Designing a minibinder against a GNAT family acetyltransferase

The binder covers a mostly helical surface on an acetyltransferase (GNAT) family protein from Pseudomonadota, where leucine, proline, valine and alanine side chains lie among charged ones. All structures and binding outcomes here are computed, and none has been tested experimentally.

Target sequence: MNQRSLRHGVHWRPLTALDLPSVEAIAAAVHPDFPEDVAVFAERQRLYPDGTRLLELAGTPSGYVLSHPWHFQALPALNSLLGAIPADASTYYLHDLALLPAARGTGAAGIIVEEMIAHARASGFASMSLVAVNASQGFWQKHGFAVHDAPELAEKLASYEDAARFMVKTLT

Starting binder, 71 residues: MIELLQLAEVRDKIFGVFRDDDGEEQVIILRREPGGRARIIYMSVRSPEFERLARESLARDLGLESVEPLQ

Modelled complex:
Amino acid sequence: MNQRSLRHGVHWRPLTALDLPSVEAIAAAVHPDFPEDVAVFAERQRLYPDGTRLLELAGTPSGYVLSHPWHFQALPALNSLLGAIPADASTYYLHDLALLPAARGTGAAGIIVEEMIAHARASGFASMSLVAVNASQGFWQKHGFAVHDAPELAEKLASYEDAARFMVKTLT
Amino acid sequence: MIELLQLAEVRDKIFGVFRDDDGEEQVIILRREPGGRARIIYMSVRSPEFERLARESLARDLGLESVEPLQ
């Protein structure tokens, strides 16, 4: 892979177990009020390596993405281990996309979202889904996600934040 | 019979990456607790032998009084 195929030293690569200390540091900086145990990241990396990526800015760890197949509309509880990836998963779930401030505005988020869309499509999933927080709806809409009205999720969405929205992208 | 590949500490978390007898990389993560203790919060494999060897290695290398098992 050519590192210069990405803007300004923006480089996404597979996350490995050796990256978990960096993930701990990034998560603490980005999610100070919603701490997930690093065990969540470690389990995701072991269970579904293809969906875990680390962002480097000029070689410096600066962000991560966690994603995996899952049941449609069955949101994992925050800070909980999955145990296994379901064999009958019906959606590709984006669990977390975290960028340090220095990585914002570099195009890194858009790059990885499009890469994960391509991965999910190549893997045969009919949709991708996520919970949009921190006023991020507009960003996801630019990538073809739309708010999906799911009244049965209202209580779980509120546990993320009051304005959280479940969003779905249909893959063709 | 295990080899420590990485020992790192970030915040209150200790990360141990080991190579086991089968050549597989195995992860153990501890959280520091008061009194020179730490607690296992994650292991990539459920093996009593791996757990014992990794706890001994990490306790020795970090000077921990004890390493508590995963609850």

The binder lays four strands across this surface, from target L18 and P21, past E24 and V38, to R46. Each mutant is made from and compared with the reference, the best design so far.

Is F50I something I'd regret ordering, binding-wise?

Prediction: No, it improves modelled binding. Position 50 is in the binder's helix, and neither side chain holds steady contact with the target. Binder V17 gains packing against target A17, so the effect may be indirect, perhaps through how the helix supports the strands. This mutant becomes the reference.

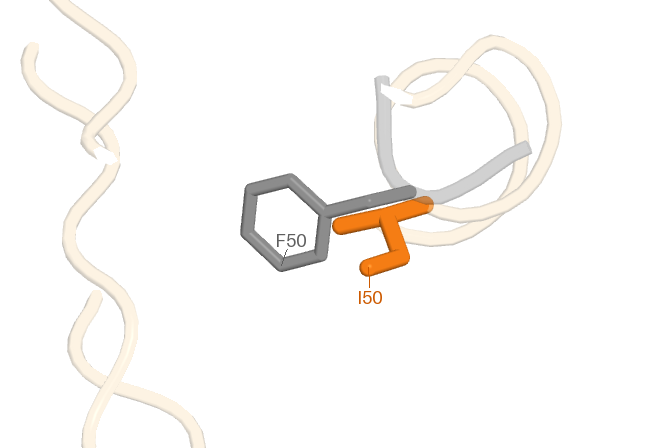
F50I is shown with the old side chain gray and the new one orange; target residues, blue in close-ups, are too distant to appear. Throughout, dashed lines are the polar contacts of just the one model drawn; the discussion ignores those that don't recur across predictions.

If D12N+I29V+Y42N+S44A were adopted, would it be worth keeping for binding purposes?

Prediction: No, expected binding declines sharply, and no reliable complex emerges. In the reference, binder I29 rests on target V38, Y42 on A39, A42 and E43, and S44 on R46. Shrinking all three may outweigh any relief from removing binder D12's charge near target E24, but the effects cannot be separated.

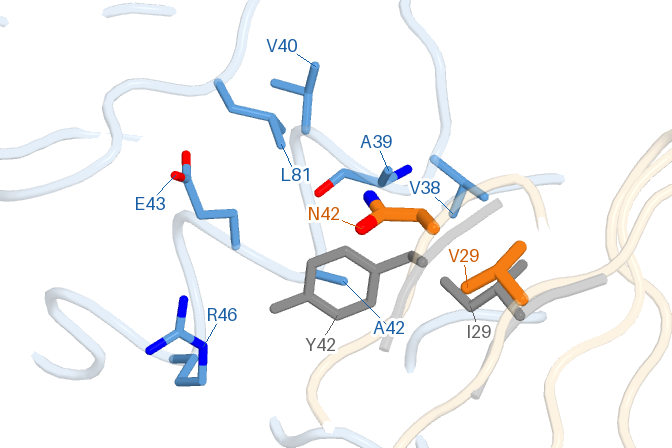
Y42N and I29V are laid onto the earlier pose, near target V38, A39, A42, E43 and R46.

In the computational model, does K13T tighten or loosen the complex with the target?

Prediction: It loosens the modelled complex. Binder K13, on the second strand, lies against target E24 and V38 and forms a salt bridge with E24. Short, neutral threonine hardly reaches either, and binder R11 also stops packing against E24. Both reach and charge probably matter.

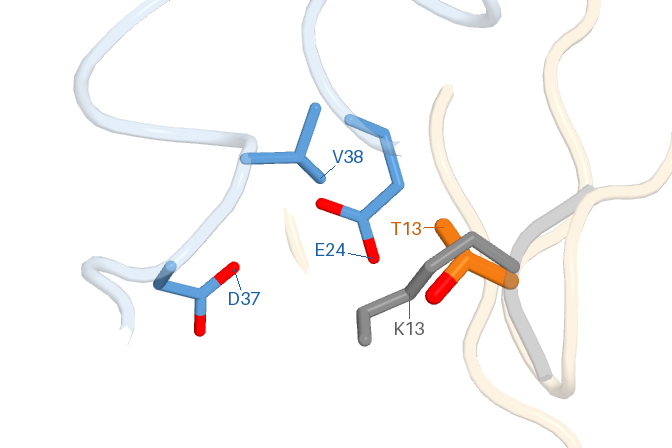
K13T is shown with target E24, D37 and V38.

If you tried Y42Q in the binder, what outcome for binding would you anticipate?

Prediction: A large decline in computed binding. The tyrosine on the fourth strand covers target A39, A42 and E43, whereas the glutamine mutant cannot be placed with confidence. A flexible polar side chain is probably a poor substitute for a broad ring over two small alanines.

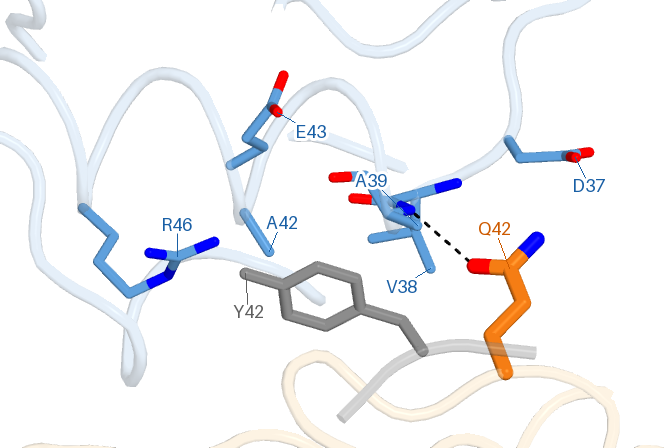
Y42Q is shown with target A39, A42, E43 and R46.

Would I regret ordering F15Y, as far as binding goes?

Prediction: Probably; predicted binding gets much worse. Binder F15, on the second strand, nestles among target L20, P21, E24 and V38. Tyrosine adds only a hydroxyl, yet the binder's placement becomes uncertain, suggesting that this largely nonpolar spot lacks room or a hydrogen-bond partner for it.

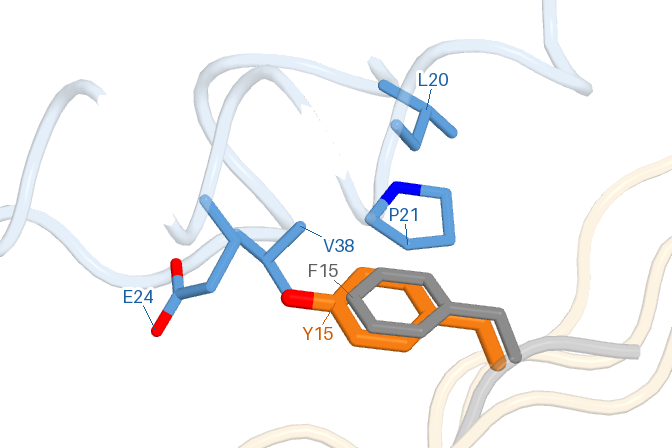
F15Y is shown among target L20, P21, E24 and V38.

If L5R+V10L+I29L+Y42H were adopted, would it be worth keeping?

Prediction: No, modelled binding falls steeply, leaving no dependable arrangement. Binder L5 has no lasting target contact, but V10 meets target P21, E24 and A25, I29 meets V38, and Y42 covers the alanine patch. Reshaping three packing residues may spoil the fit, though no single replacement can be blamed.

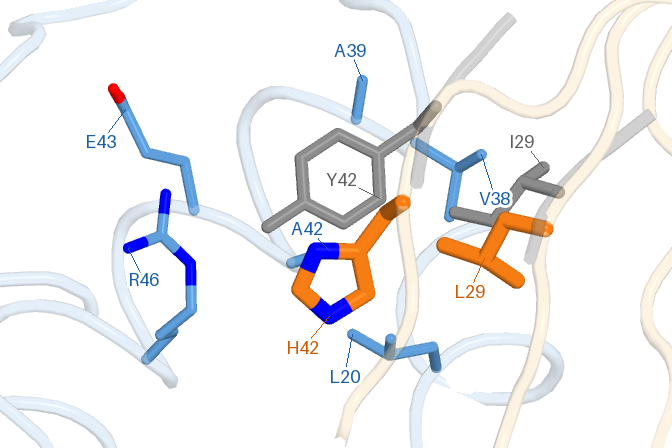
Y42H and I29L are shown with target L20, V38, A39, A42, E43 and R46.

Does K13Q tighten or loosen the modelled complex?

Prediction: It loosens it greatly, and the model finds no convincing pose. Glutamine cannot reproduce the lysine's salt bridge to target E24. Together with K13T, this suggests that the positive charge is useful, although the contacts do not explain why glutamine fares worse than threonine.

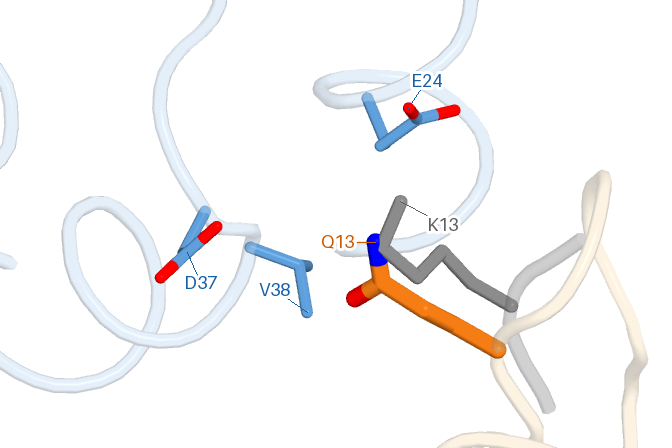
K13Q is shown with target E24, D37 and V38.

What would you anticipate for binding if you tried S44I?

Prediction: A large predicted decline. Serine and isoleucine both pack against target R46 from this binder loop, but elsewhere binder R11 loses its packing and salt bridge with target E24. The bulkier, branched side chain may shift how the whole binder sits.

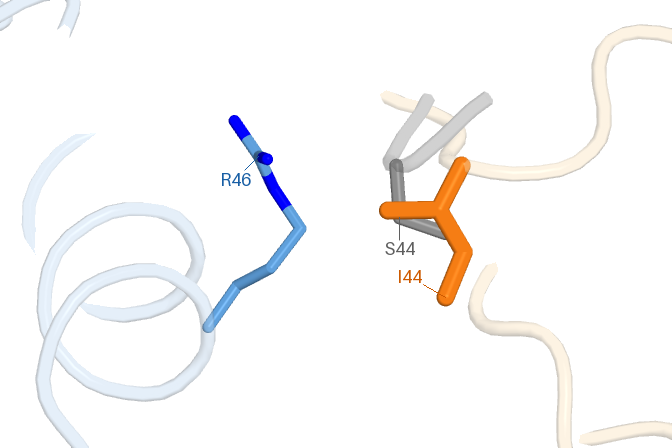
S44I is shown beside target R46.

Is L5F+A8P+V17I+Y42I an order I'd regret?

Prediction: Probably; computed binding is far worse, with no trustworthy placement. In the reference, binder A8 touches target P21, V17 touches A17 and L18, and Y42 covers the alanine patch, while L5 makes no steady contact. Proline could disrupt the first strand, and losing the ring at 42 could also hurt, but neither is isolated here.

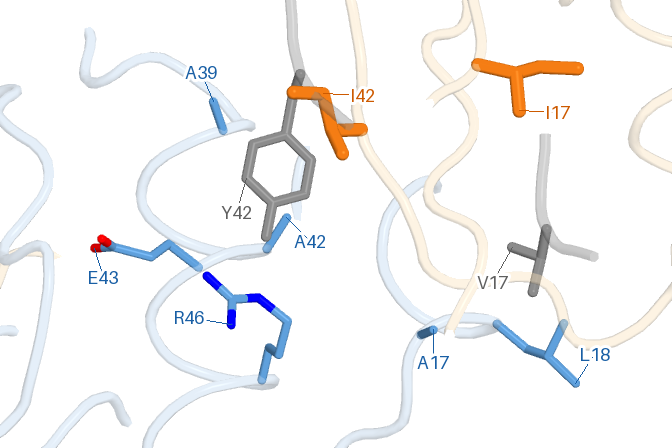
Y42I and V17I are laid onto the earlier pose, near target A17, L18, A39, A42 and E43.

Would V10A be worth keeping for binding purposes?

Prediction: No, expected binding drops sharply. Binder V10, on the first strand, fits against target P21, E24 and A25. With alanine the model cannot settle on a complex, plausibly because a lone methyl group leaves that space underfilled.

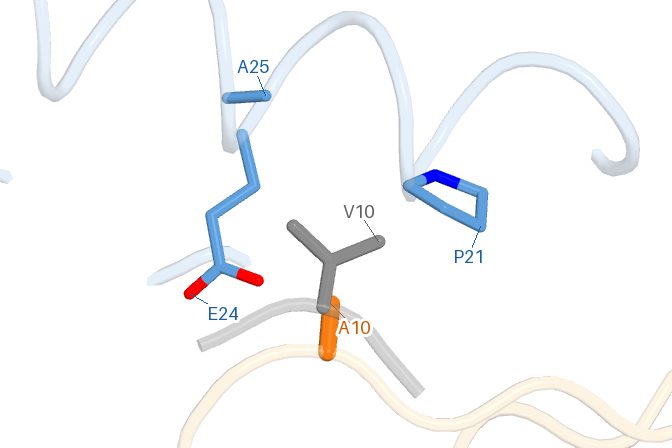
V10A is shown with target P21, E24 and A25.

In the model, does D12E+K13R+Y42T+S44D tighten or loosen the complex?

Prediction: It greatly loosens the predicted complex, leaving the new contacts uncertain. Binder positions 12 and 13 keep their charges near target E24, and an aspartate at 44 could in principle pair with target R46. Losing the ring over the alanine patch is a plausible cause, given Y42Q, but the other replacements may contribute.

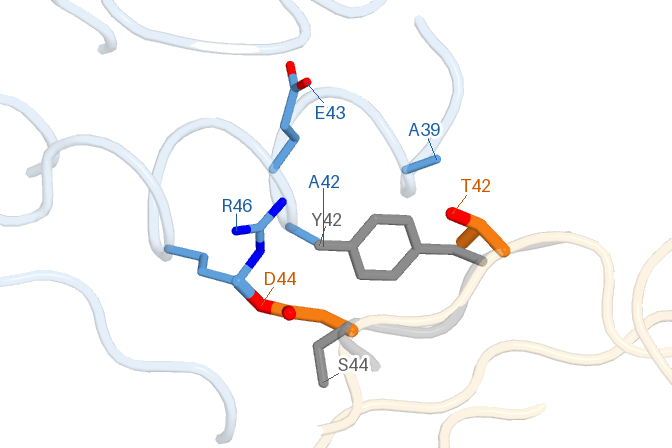
Y42T and S44D are shown with target A39, A42, E43 and R46.

If you tried E25K in the binder, what outcome would you anticipate?

Prediction: A steep decline in modelled binding. Binder E25, on the third strand, only grazes target A17, yet reversing its charge leaves no reliable pose. That faint contact does not explain the result.

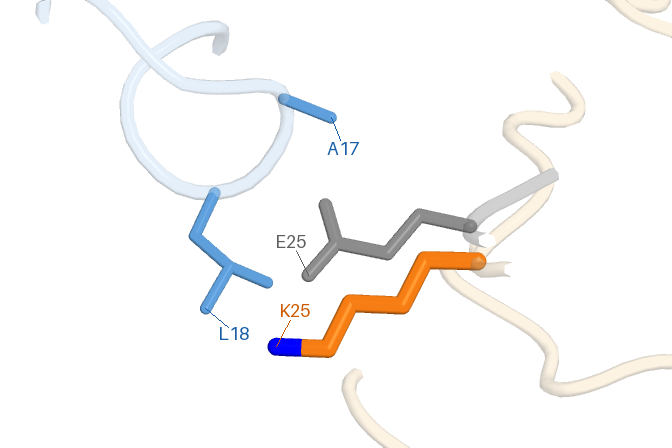
E25K is shown near target A17 and L18.

Is Q6M something I'd regret ordering?

Prediction: No, it improves predicted binding. Binder Q6, on the first strand, packs against target L18 and hydrogen-bonds to its backbone. Methionine gives up that bond but reaches both L18 and P21, and the wider nonpolar contact probably more than compensates. Q6M joins F50I in the reference.

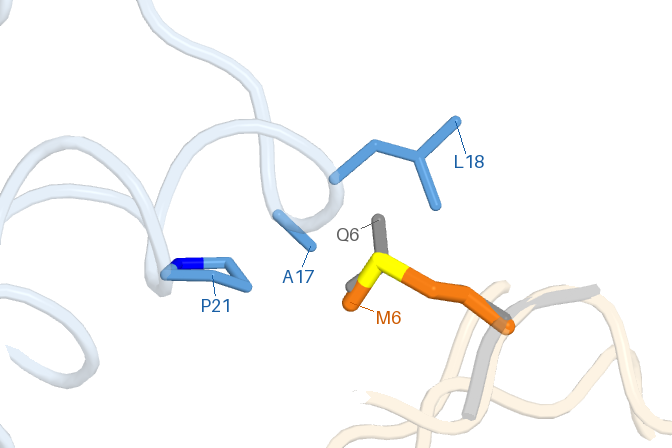
Q6M is shown with target A17, L18 and P21.

If Y42W were adopted, would it be worth keeping for binding?

Prediction: Not on its own; computed binding declines. Tryptophan still covers target A39, A42 and E43 but lacks the hydrogen bond that tyrosine makes to target R46 in the current reference. Keeping a large ring may explain why the loss is milder than with glutamine.

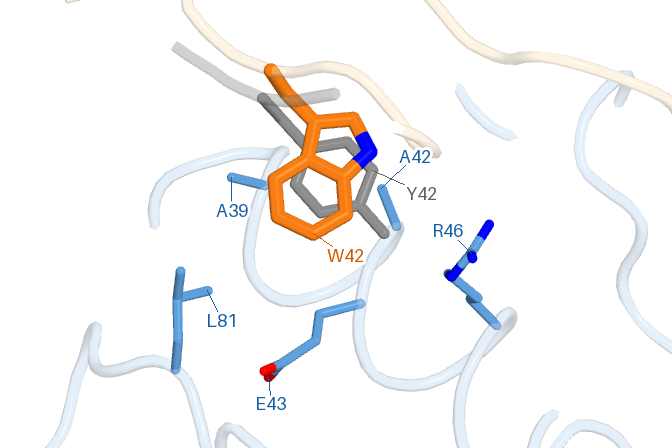
Y42W is shown with target A39, A42, E43, R46 and L81.

Does I29E tighten or loosen the computed complex?

Prediction: It loosens it severely, and the model no longer places the binder convincingly. Binder I29, on the third strand, rests against target V38. Glutamate brings a charge to that nonpolar contact, where shedding its surrounding water is likely to be costly.

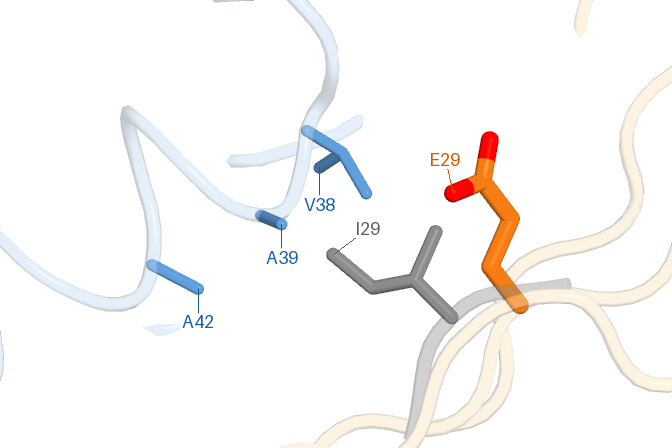
I29E is shown with target V38, A39 and A42.

If you tried L4Q+G16V+Y42W+S66N, what would you anticipate for binding?

Prediction: A modelled improvement. Binder positions 4, 16 and 66 have no steady target contact before or after. W42 again keeps the packing and loses the bond to target R46, and binder V17 loses its contact with target A17, so these contacts do not explain the gain. Since Y42W alone is unfavorable, something among its companions presumably helps, perhaps valine, which suits a strand better than glycine. All four replacements enter the reference.

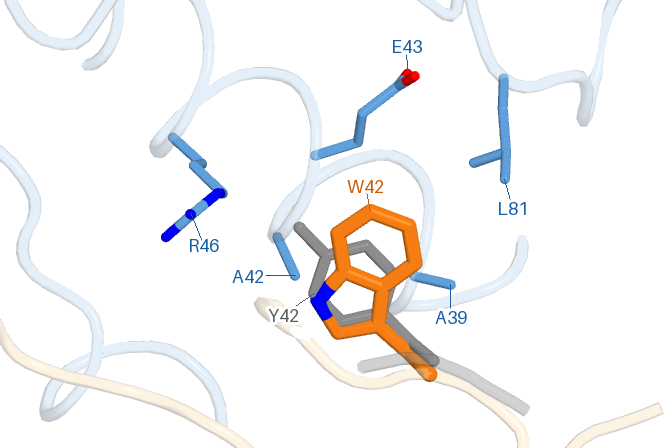
Y42W, one replacement in this mutant, is shown with target A39, A42, E43, R46 and L81.

Would I regret ordering V16G+W42Y+V45S+L70E?

Prediction: Probably; expected binding gets worse. Binder Y42 regains its hydrogen bond to target R46, and V17 its contact with target A17, but binder V27 stops packing against target L20. In the binder's loops, V45S removes a glancing contact with R46, and position 70 stays off the interface. The result fits a supporting role for V16 without proving it.

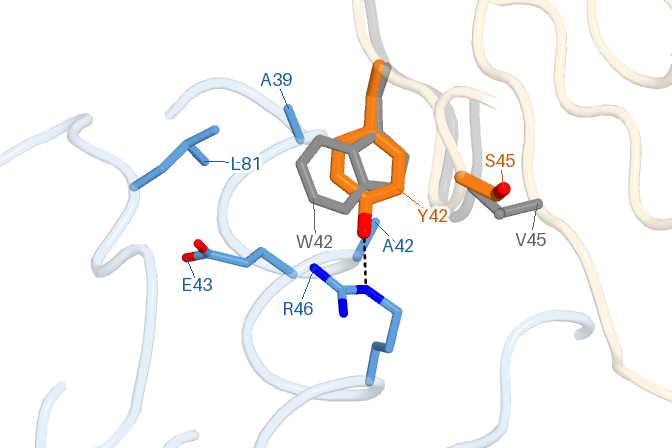
W42Y and V45S are shown with target A39, A42, E43, R46 and L81.

If F15M were adopted, would it be worth keeping for binding purposes?

Prediction: Not especially; predicted binding barely changes. Methionine keeps the contacts with target L20, P21 and V38 but not E24. Binder K13 gains packing and a salt bridge with target D37, and binder V17 regains target A17, while binder V27 loses target L20. These shifts may roughly cancel, and the reference keeps F15.

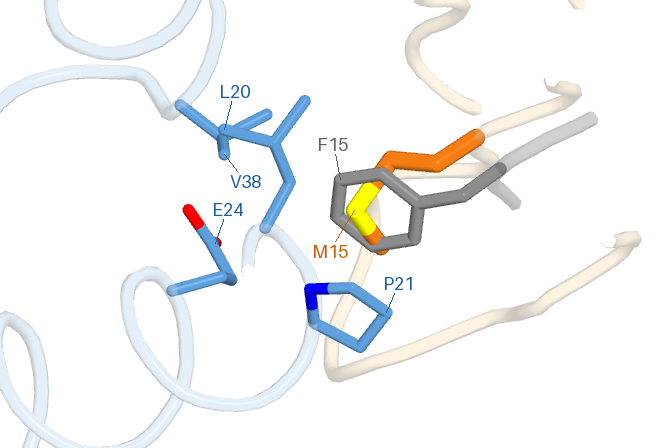
F15M is shown among target L20, P21, E24 and V38.

The best design overall carries L4Q+Q6M+G16V+Y42W+F50I+S66N. It is predicted to bind far better than the starting binder, with a confidently modelled interface.

Final sequence: MIEQLMLAEVRDKIFVVFRDDDGEEQVIILRREPGGRARIIWMSVRSPEIERLARESLARDLGLENVEPLQ

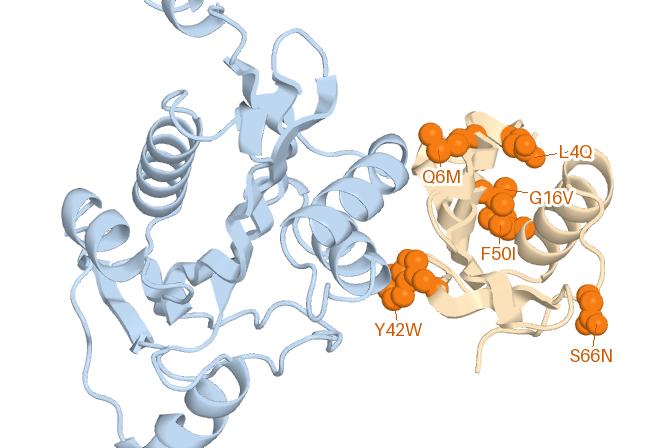
The final complex shows the target in pale blue and the binder in pale orange, with side chains that differ from the start as orange spheres.

Against this target, the predictions favor close nonpolar packing over target L18, L20, P21 and V38. On the binder, that means methionine at 6, valine at 10, phenylalanine or methionine at 15 and isoleucine at 29, accompanied by A8, V17 and V27. They also favor positive charge facing target E24, supplied by binder R11 and K13, and a small residue such as serine at 44 beside target R46. Binder position 42 does best with a large aromatic ring over target A39, A42 and E43: tyrosine wins the direct comparison, while tryptophan succeeds in combination with other replacements.

The predictions disfavor a hydroxyl on the binder's ring at 15, negative charge at 29, lysine at 25, a neutral residue at 13, smaller side chains at 10 or 42, and branched bulk at 44. With the contact residues in place, they also favor attention to positions away from the interface, such as isoleucine at 50.